Side-chain changes in a minibinder against a PUA domain-containing protein

A tryptophan on a helix near the target's N-terminus marked this site, with aliphatic and basic side chains around it and more polar loops beyond. The target was a PUA domain-containing protein from Phycisphaerae, and the binder was an 85-residue helical design. Nothing was measured in the laboratory: all structures and outcomes were computed.

Target sequence: MSEHLTSRKCWIAHTLRSRGKLIIDDGARIALCEHGKSLLPSGITAVDGTFRKGDTVAVLDRQGREIARGMTNYSAAQVLKIKGLKSTQIAKALGESPYDEVIHRNNMTLR

Starting binder sequence: GPPPGARMTLADARRLFEETARDLEEQYRRSGRRFDVSEEEALEDLERNFFYRAFALYGRAMSPEEILELFDRLFEEYVRRLRAQ

Computed backbone of the complex, before any changes:
């Protein structure tokens, strides 16, 4: 109980602050902005910063413009391993994971 | 979505909680896992996903603590329903 409450305070602070950046290709930008899709590993071209699962990260287009923010399902190290891969390849790269999406559409705020 | 500055009603919170749980169950199922909230990882996923979604929609009018208090109530109801099955 008390450890849970202390942990809760910590992840509230982390969740409310942006911790890093994901740079995405034009296809992913269109999918997110025009079609309300989730961010998949295949659309990610670069990762910047250090972040953990559950942190908020910024999503940037190729020109460096922030187009969205959202809660990441994967750490920065994990995203580095899976960027550019299809969702079906995540389990082989990282082991078992319940997430096809790096950022679920319901966990994303468009700019 | 809700009007800017709206507070989340209990009915809204239940709907959001159920949607969040359903999304996670589907995500776990796709990777061959069962979504089992007696396990710490699943509980943490549910809590974080609910909090993020609720704060994005209602954070102008509700503190993180208020949102998590609603989570705790709804989670308690959820666990009771699972045990009654």
């Amino acid at each position: 109980m008390s450890e849970h409450l202390t942990s809760r305070k910590c992840w509230i602070a982390h969740t409310l602050r942006s911790r890093g950046k994901l740079i995405i290709d034009d296809g992913a930008r269109i999918a997110l902005c025009e079609h309300g899709k989730s961010l998949l590993p295949s659309g990610i071209t670069a990762v910047d910063g250090t972040f953990r699962k559950g942190d908020t990260v910024a999503v940037l287009d190729r020109q460096g413009r922030e187009i969205a923010r959202g809660m990441t399902n994967y750490s920065a190290a994990q995203v580095l391993k899976i960027k550019g891969l299809k969702s079906t390849q995540i389990a082989k790269a990282l082991g078992e994971s319940p997430y096809d999406e790096v950022i679920h559409r319901n966990n994303m705020t468009l700019r | 979505g809700p009007p800017p500055g709206a507070r989340m009603t209990l009915a809204d919170a239940r709907r959001l909680f159920e949607e969040t749980a359903r999304d996670l169950e589907e995500q776990y199922r796709r990777s061959g896992r069962r979504f089992d909230v007696s396990e710490e990882e699943a509980l943490e996923d549910l809590e974080r996903n609910f909090f993020y979604r609720a704060f994005a929609l209602y954070g102008r009018a509700m503190s993180p603590e208020e949102i998590l208090e609603l989570f705790d109530r709804l989670f308690e109801e959820y666990v009771r329903r699972l045990r009654a099955q």

Each round altered the working design, the best so far, and was judged against it.

Round 1 computed Arg33→Trp, in a binder loop, against the starting design, and the prediction was flat for binding. Arginine had rested against the target's Pro98, whereas tryptophan found no lasting partner, suggesting that this contact mattered little. The change was not kept.

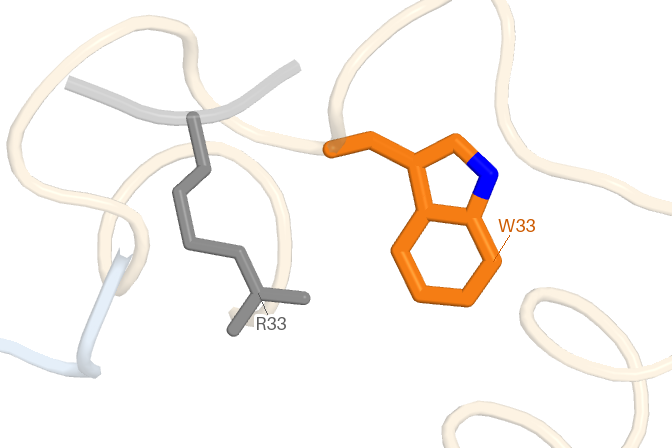
Arg33→Trp, with the old binder superposed on the new pose, the old side chain gray and the new one orange; target residues, blue in close-ups, are too distant to appear. Each close-up shows one of several predicted models, with close polar atoms joined by dashes; the text goes by what most predictions agree on, which may be fewer bonds.

In round 2, the Arg53→Phe variant, altered in helix 2, was predicted to be much the weaker binder. Arginine had lain against the target's Asn106 and hydrogen-bonded to Asn107, a bond that a phenyl ring cannot supply. The variant could not be placed reliably on the target and was dropped.

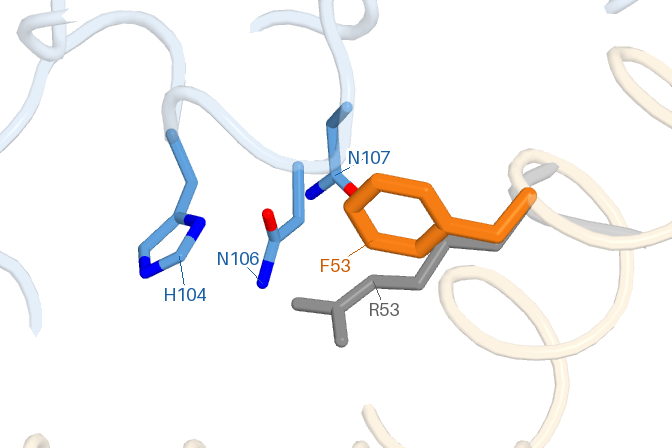
Arg53→Phe, overlaid on the earlier pose, with target His104, Asn106 and Asn107.

Round 3 combined Ser31→Arg in helix 1 with Tyr52→Phe in helix 2, and the pair was predicted to enhance affinity. Serine had hydrogen-bonded to the backbone of target Ser97 and touched Pro98, while arginine only grazed them. Phe52 kept the tyrosine's contacts with target Gly70, Met71 and Asn107 and added Met108 and Thr109. Losing the hydroxyl may have let the ring settle better against these strands, but neither change was tested alone. Both entered the working design.

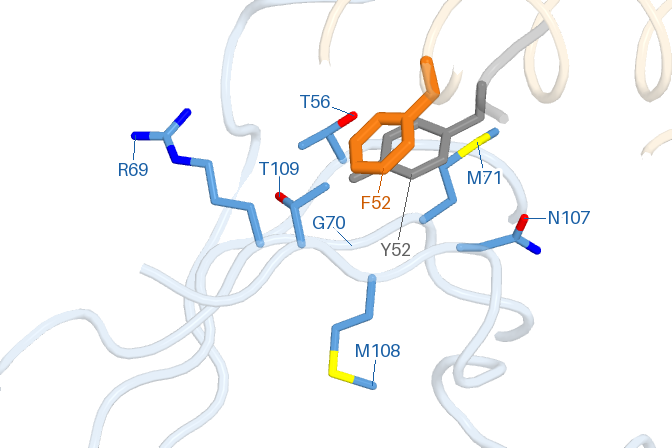
Tyr52→Phe, with target residues including Gly70, Met71, Asn107, Met108 and Thr109.

With Phe51→Asn in helix 2, round 4 gave a binder predicted to hold the target more loosely. The ring had covered target Trp11, Ile12, Thr15 and Leu16's corner of the site, whereas the smaller, polar asparagine reached only Trp11. Binder Pro64 also lost touch with Ile12. Poorer coverage of this helix may have been the cost in this setting, and phenylalanine stayed.

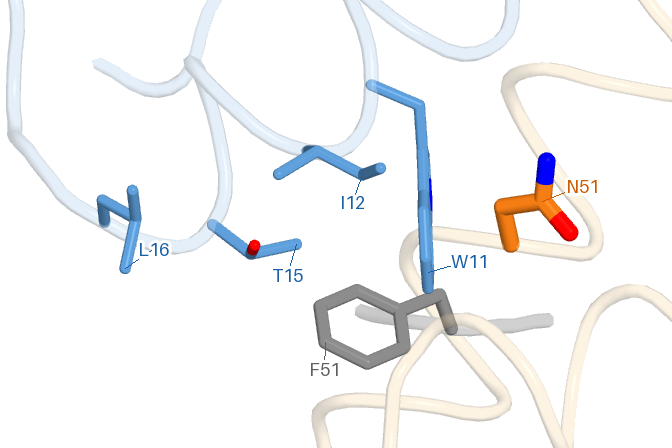
Phe51→Asn, with target Trp11, Ile12, Thr15 and Leu16.

With Tyr28→Phe in helix 1, the modelled complex of round 5 seemed more tightly bound. Tyrosine had had no steady partner, but phenylalanine nestled against target Pro98 and Tyr99, ring surfaces that suit a nonpolar aromatic group. Binder Arg31 also gained contact with Pro98 and a hydrogen bond to the backbone of target Ser87. The change was carried forward.

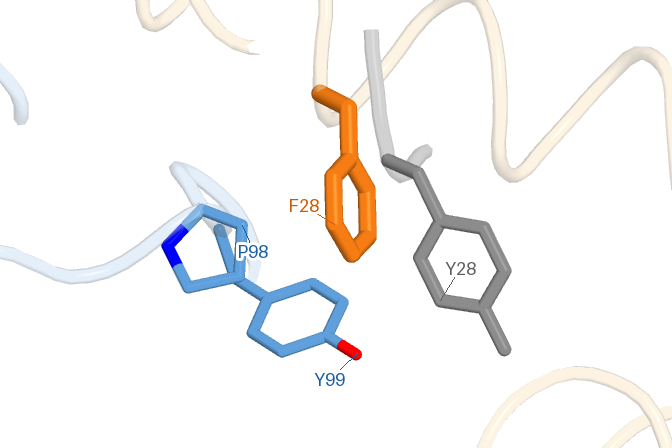
Tyr28→Phe, with target Pro98 and Tyr99.

Round 6 computed Glu47→Lys in helix 2, and the prediction was negative for binding. Lysine still touched target Trp11 but gave up the glutamate's salt bridge to Arg8, putting a positive charge near a positive partner. Farther away, binder Asp23 lost its hydrogen bond to target Asn106. Glutamate was retained.

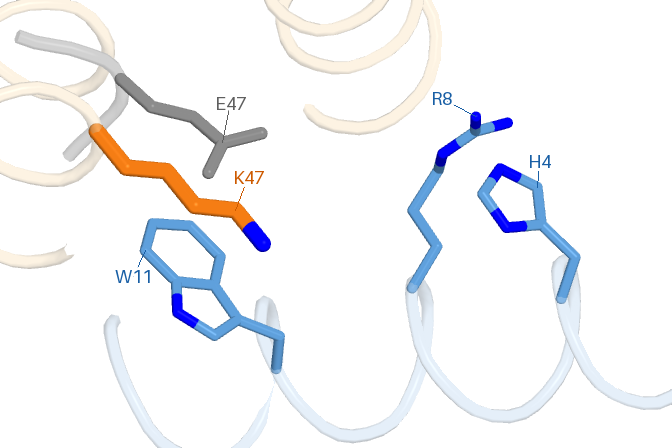
Glu47→Lys, with target His4, Arg8 and Trp11.

The Ala56→Val variant of round 7, also altered in helix 2, was predicted to be the stronger binder. Alanine had scarcely reached target Thr109, and the branched valine sat against it, plausibly filling a small gap. Binder Phe51 also gained contact with target Thr15, and binder Leu68 with Trp11. Val56 joined the working design.

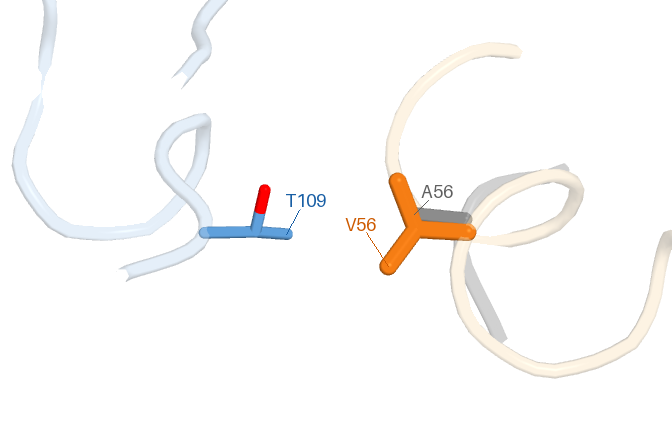
Ala56→Val, with target Thr109.

In round 8, Ala42→Pro in helix 2 was predicted to be affinity-neutral. Neither residue had steady contact with the target. Binder Arg48 gained a salt bridge to target Asp55 and binder Phe28 lost Tyr99, with no evident net effect. Alanine remained.

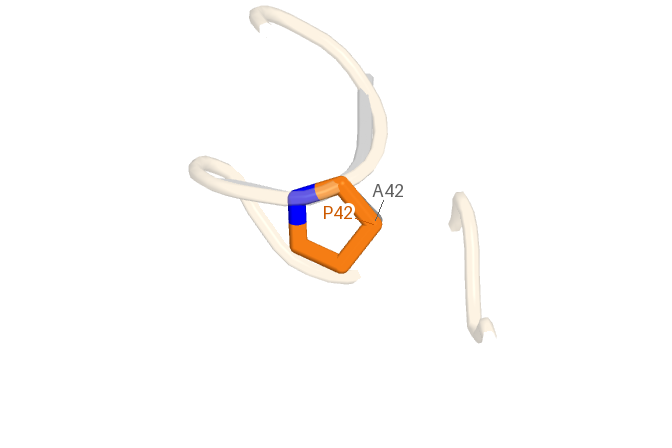
Ala42→Pro, with no target residue near enough to be drawn.

Once Phe55→Met was introduced into helix 2 in round 9, the binder was expected to bind more loosely. Both side chains touched target Leu16, so the local contacts did not explain the result, although a flexible chain may cover leucine less well than a flat ring. Binder Arg31 also lost its bond to the target's Ser87 backbone. The change was set aside.

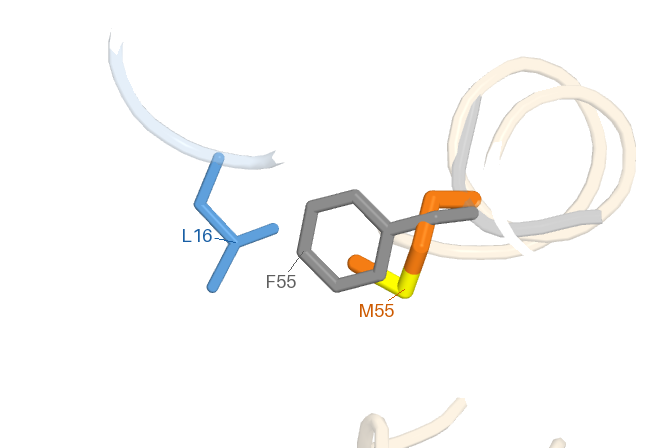
Phe55→Met, with target Leu16.

With Arg53→Leu in round 10, the complex seemed far more loosely bound in the prediction, and no dependable pose emerged. Like phenylalanine, leucine cannot replace the hydrogen bond to target Asn107. The two results suggested that this polar spot needed a long hydrogen-bond donor, and arginine stayed.

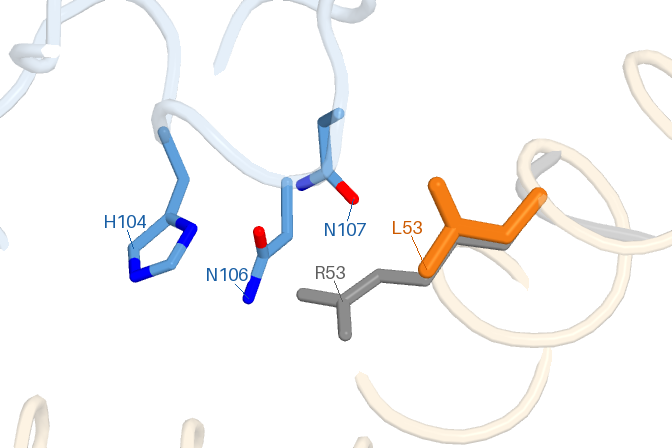
Arg53→Leu, overlaid on the earlier pose, with target His104, Asn106 and Asn107.

Round 11 computed Gln27→Leu in helix 1, and the prediction was strongly negative for binding. Glutamine had lain against target Tyr99 and His104, while the variant had no trustworthy placement. An amide may suit these partly polar surroundings better than a branched hydrocarbon, though no specific hydrogen bond accounted for the loss. Glutamine was kept.

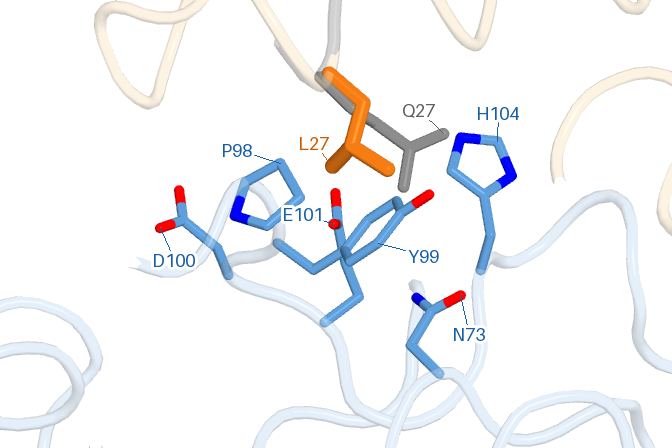
Gln27→Leu, overlaid on the earlier pose, with target residues including Tyr99, Glu101 and His104.

The round 12 variant carried Phe28→Met in helix 1 and Asp45→Ala in helix 2, and was predicted to be a far weaker binder. Methionine kept target Pro98 but lost Tyr99. Alanine could form neither the aspartate's salt bridge to target Lys53 nor its hydrogen bond to Tyr99, and binder Glu41 lost its own bridge to Lys53. Both changes thus loosened the hold on Tyr99, and their shares could not be separated. Neither was adopted.

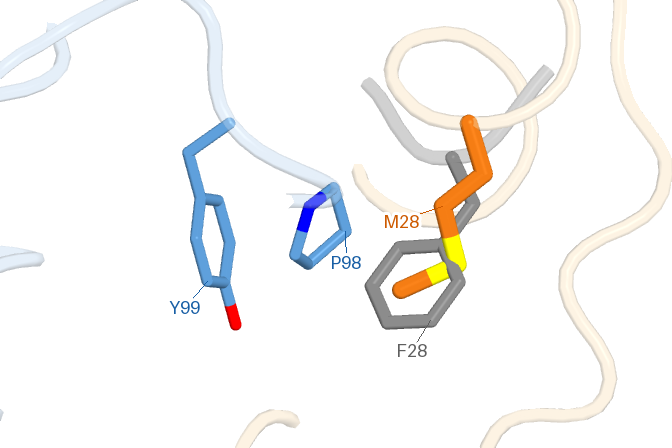
Phe28→Met, with target Pro98 and Tyr99.

In round 13, Asn49→His with Phe51→Val, both in helix 2, was predicted to reduce affinity sharply. Histidine preserved the asparagine's contact with target Met71 and its hydrogen bond to Asn107. Valine kept Ile12 but lost Trp11, Thr15 and Leu16, and binder Glu47 also left Trp11. Either the smaller valine or the bulkier histidine could have contributed, and both were discarded.

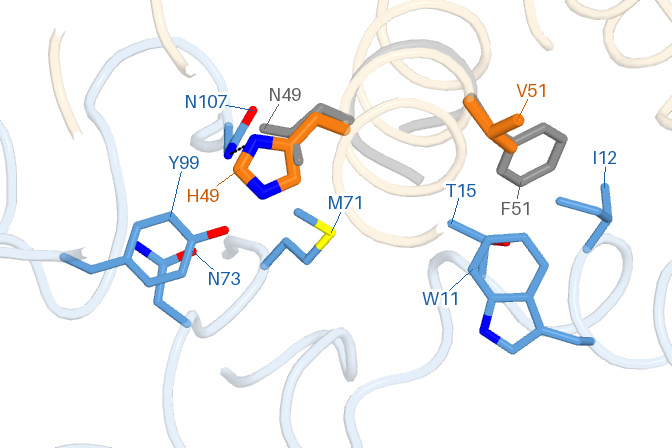
Asn49→His and Phe51→Val, with target residues including Trp11, Ile12, Thr15, Met71 and Asn107.

Round 14 revisited Phe51→Asn, now alongside Phe28 and Val56, and the binder was predicted to bind more tightly. Asparagine gave up the ring's contacts with target Thr15 and Leu16 but this time touched both Trp11 and Ile12, and binder Phe55 gained Ile12. Better coverage of Ile12 may have distinguished this result from round 4, although the contacts did not fully explain the reversal. Asn51 was carried forward.

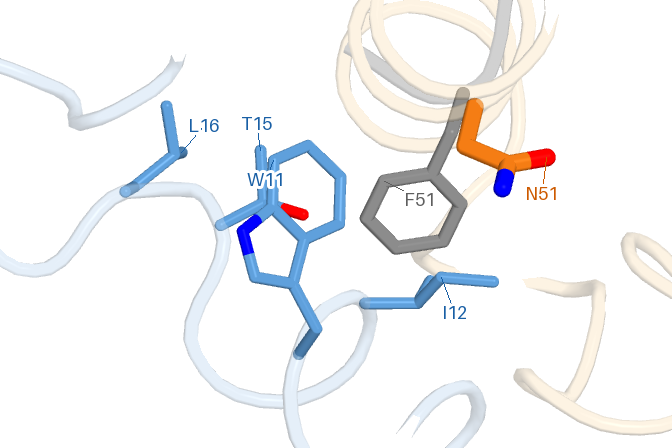
Phe51→Asn, with target Trp11, Ile12, Thr15 and Leu16.

With Arg31→Tyr in round 15, the modelled complex seemed more loosely bound. By then, arginine hydrogen-bonded to the backbones of target Ser87 and Ser97, leaned on Pro98 and formed a salt bridge with Asp100. Tyrosine merely brushed Ser97 and Pro98, probably because it lacked the charge and flexible reach that this network required. Arginine was retained.

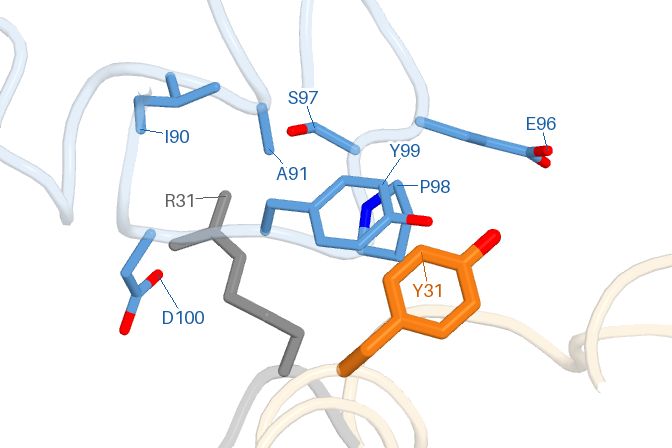
Arg31→Tyr, with target residues including Ser97, Pro98 and Asp100.

Round 16 computed Arg33→Phe in the loop together with Ile67→Glu in helix 3. The prediction was strongly negative for binding, with no reliable pose. Arg33 had only skimmed target Glu96, Ser97 and Pro98, whereas Ile67 had rested against Ile12. Since tryptophan had earlier been tolerated at position 33, a charge beside the nonpolar Ile12 was the likelier cause, though it was not isolated. Neither change was kept.

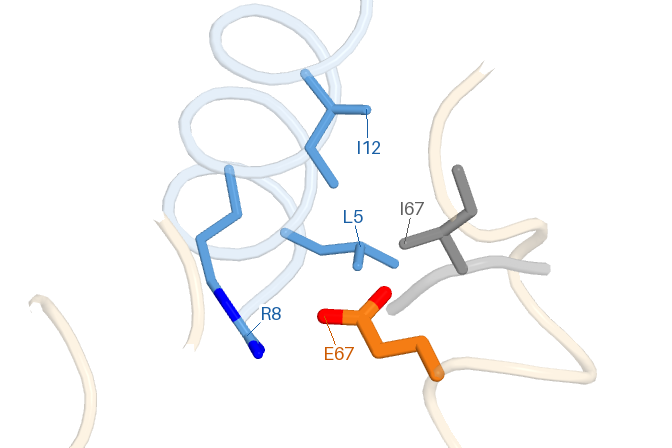
Ile67→Glu, overlaid on the earlier pose, with target Leu5, Arg8 and Ile12.

The best design overall came from round 14 and carried Tyr28→Phe, Ser31→Arg, Phe51→Asn, Tyr52→Phe and Ala56→Val. It was predicted to bind far better than the starting design, with a confidently modelled interface.

Final binder sequence: GPPPGARMTLADARRLFEETARDLEEQFRRRGRRFDVSEEEALEDLERNFNFRAFVLYGRAMSPEEILELFDRLFEEYVRRLRAQ

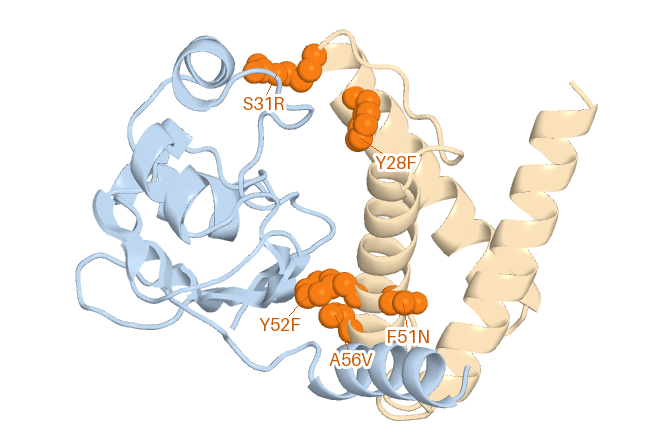
The final complex, with the target pale blue, the binder pale orange and the side chains that differ from the start as orange spheres.

The predictions favored polar side chains facing the target's loops: binder Arg53 and Asn49 at Asn107, Gln27 beside Tyr99 and His104, and Arg31 reaching Asp100 and nearby backbone. They also favored keeping acidic partners for the target's basic residues, with Glu47 and Asp72 at Arg8, and Glu41 and Asp45 at Lys53, although only Glu47 was changed on its own.

Among nonpolar contacts, the favored binder residues were Phe28 against Pro98 and Tyr99, Phe52 against Gly70 and Met71, Phe55 against Leu16, and Ile67 against Ile12, with the evidence for positions 52 and 67 coming from paired changes. Valine was preferred to alanine at position 56, though its Thr109 contact did not persist in the final model. The choice at position 51, beside Trp11, depended on the rest of the binder, while positions 33 and 42 each tolerated a substitution. The predictions argued against hydrophobic replacements at positions 27 and 53, tyrosine at 31, methionine at 55, a positive charge facing Arg8 and, less certainly, a charge against Ile12.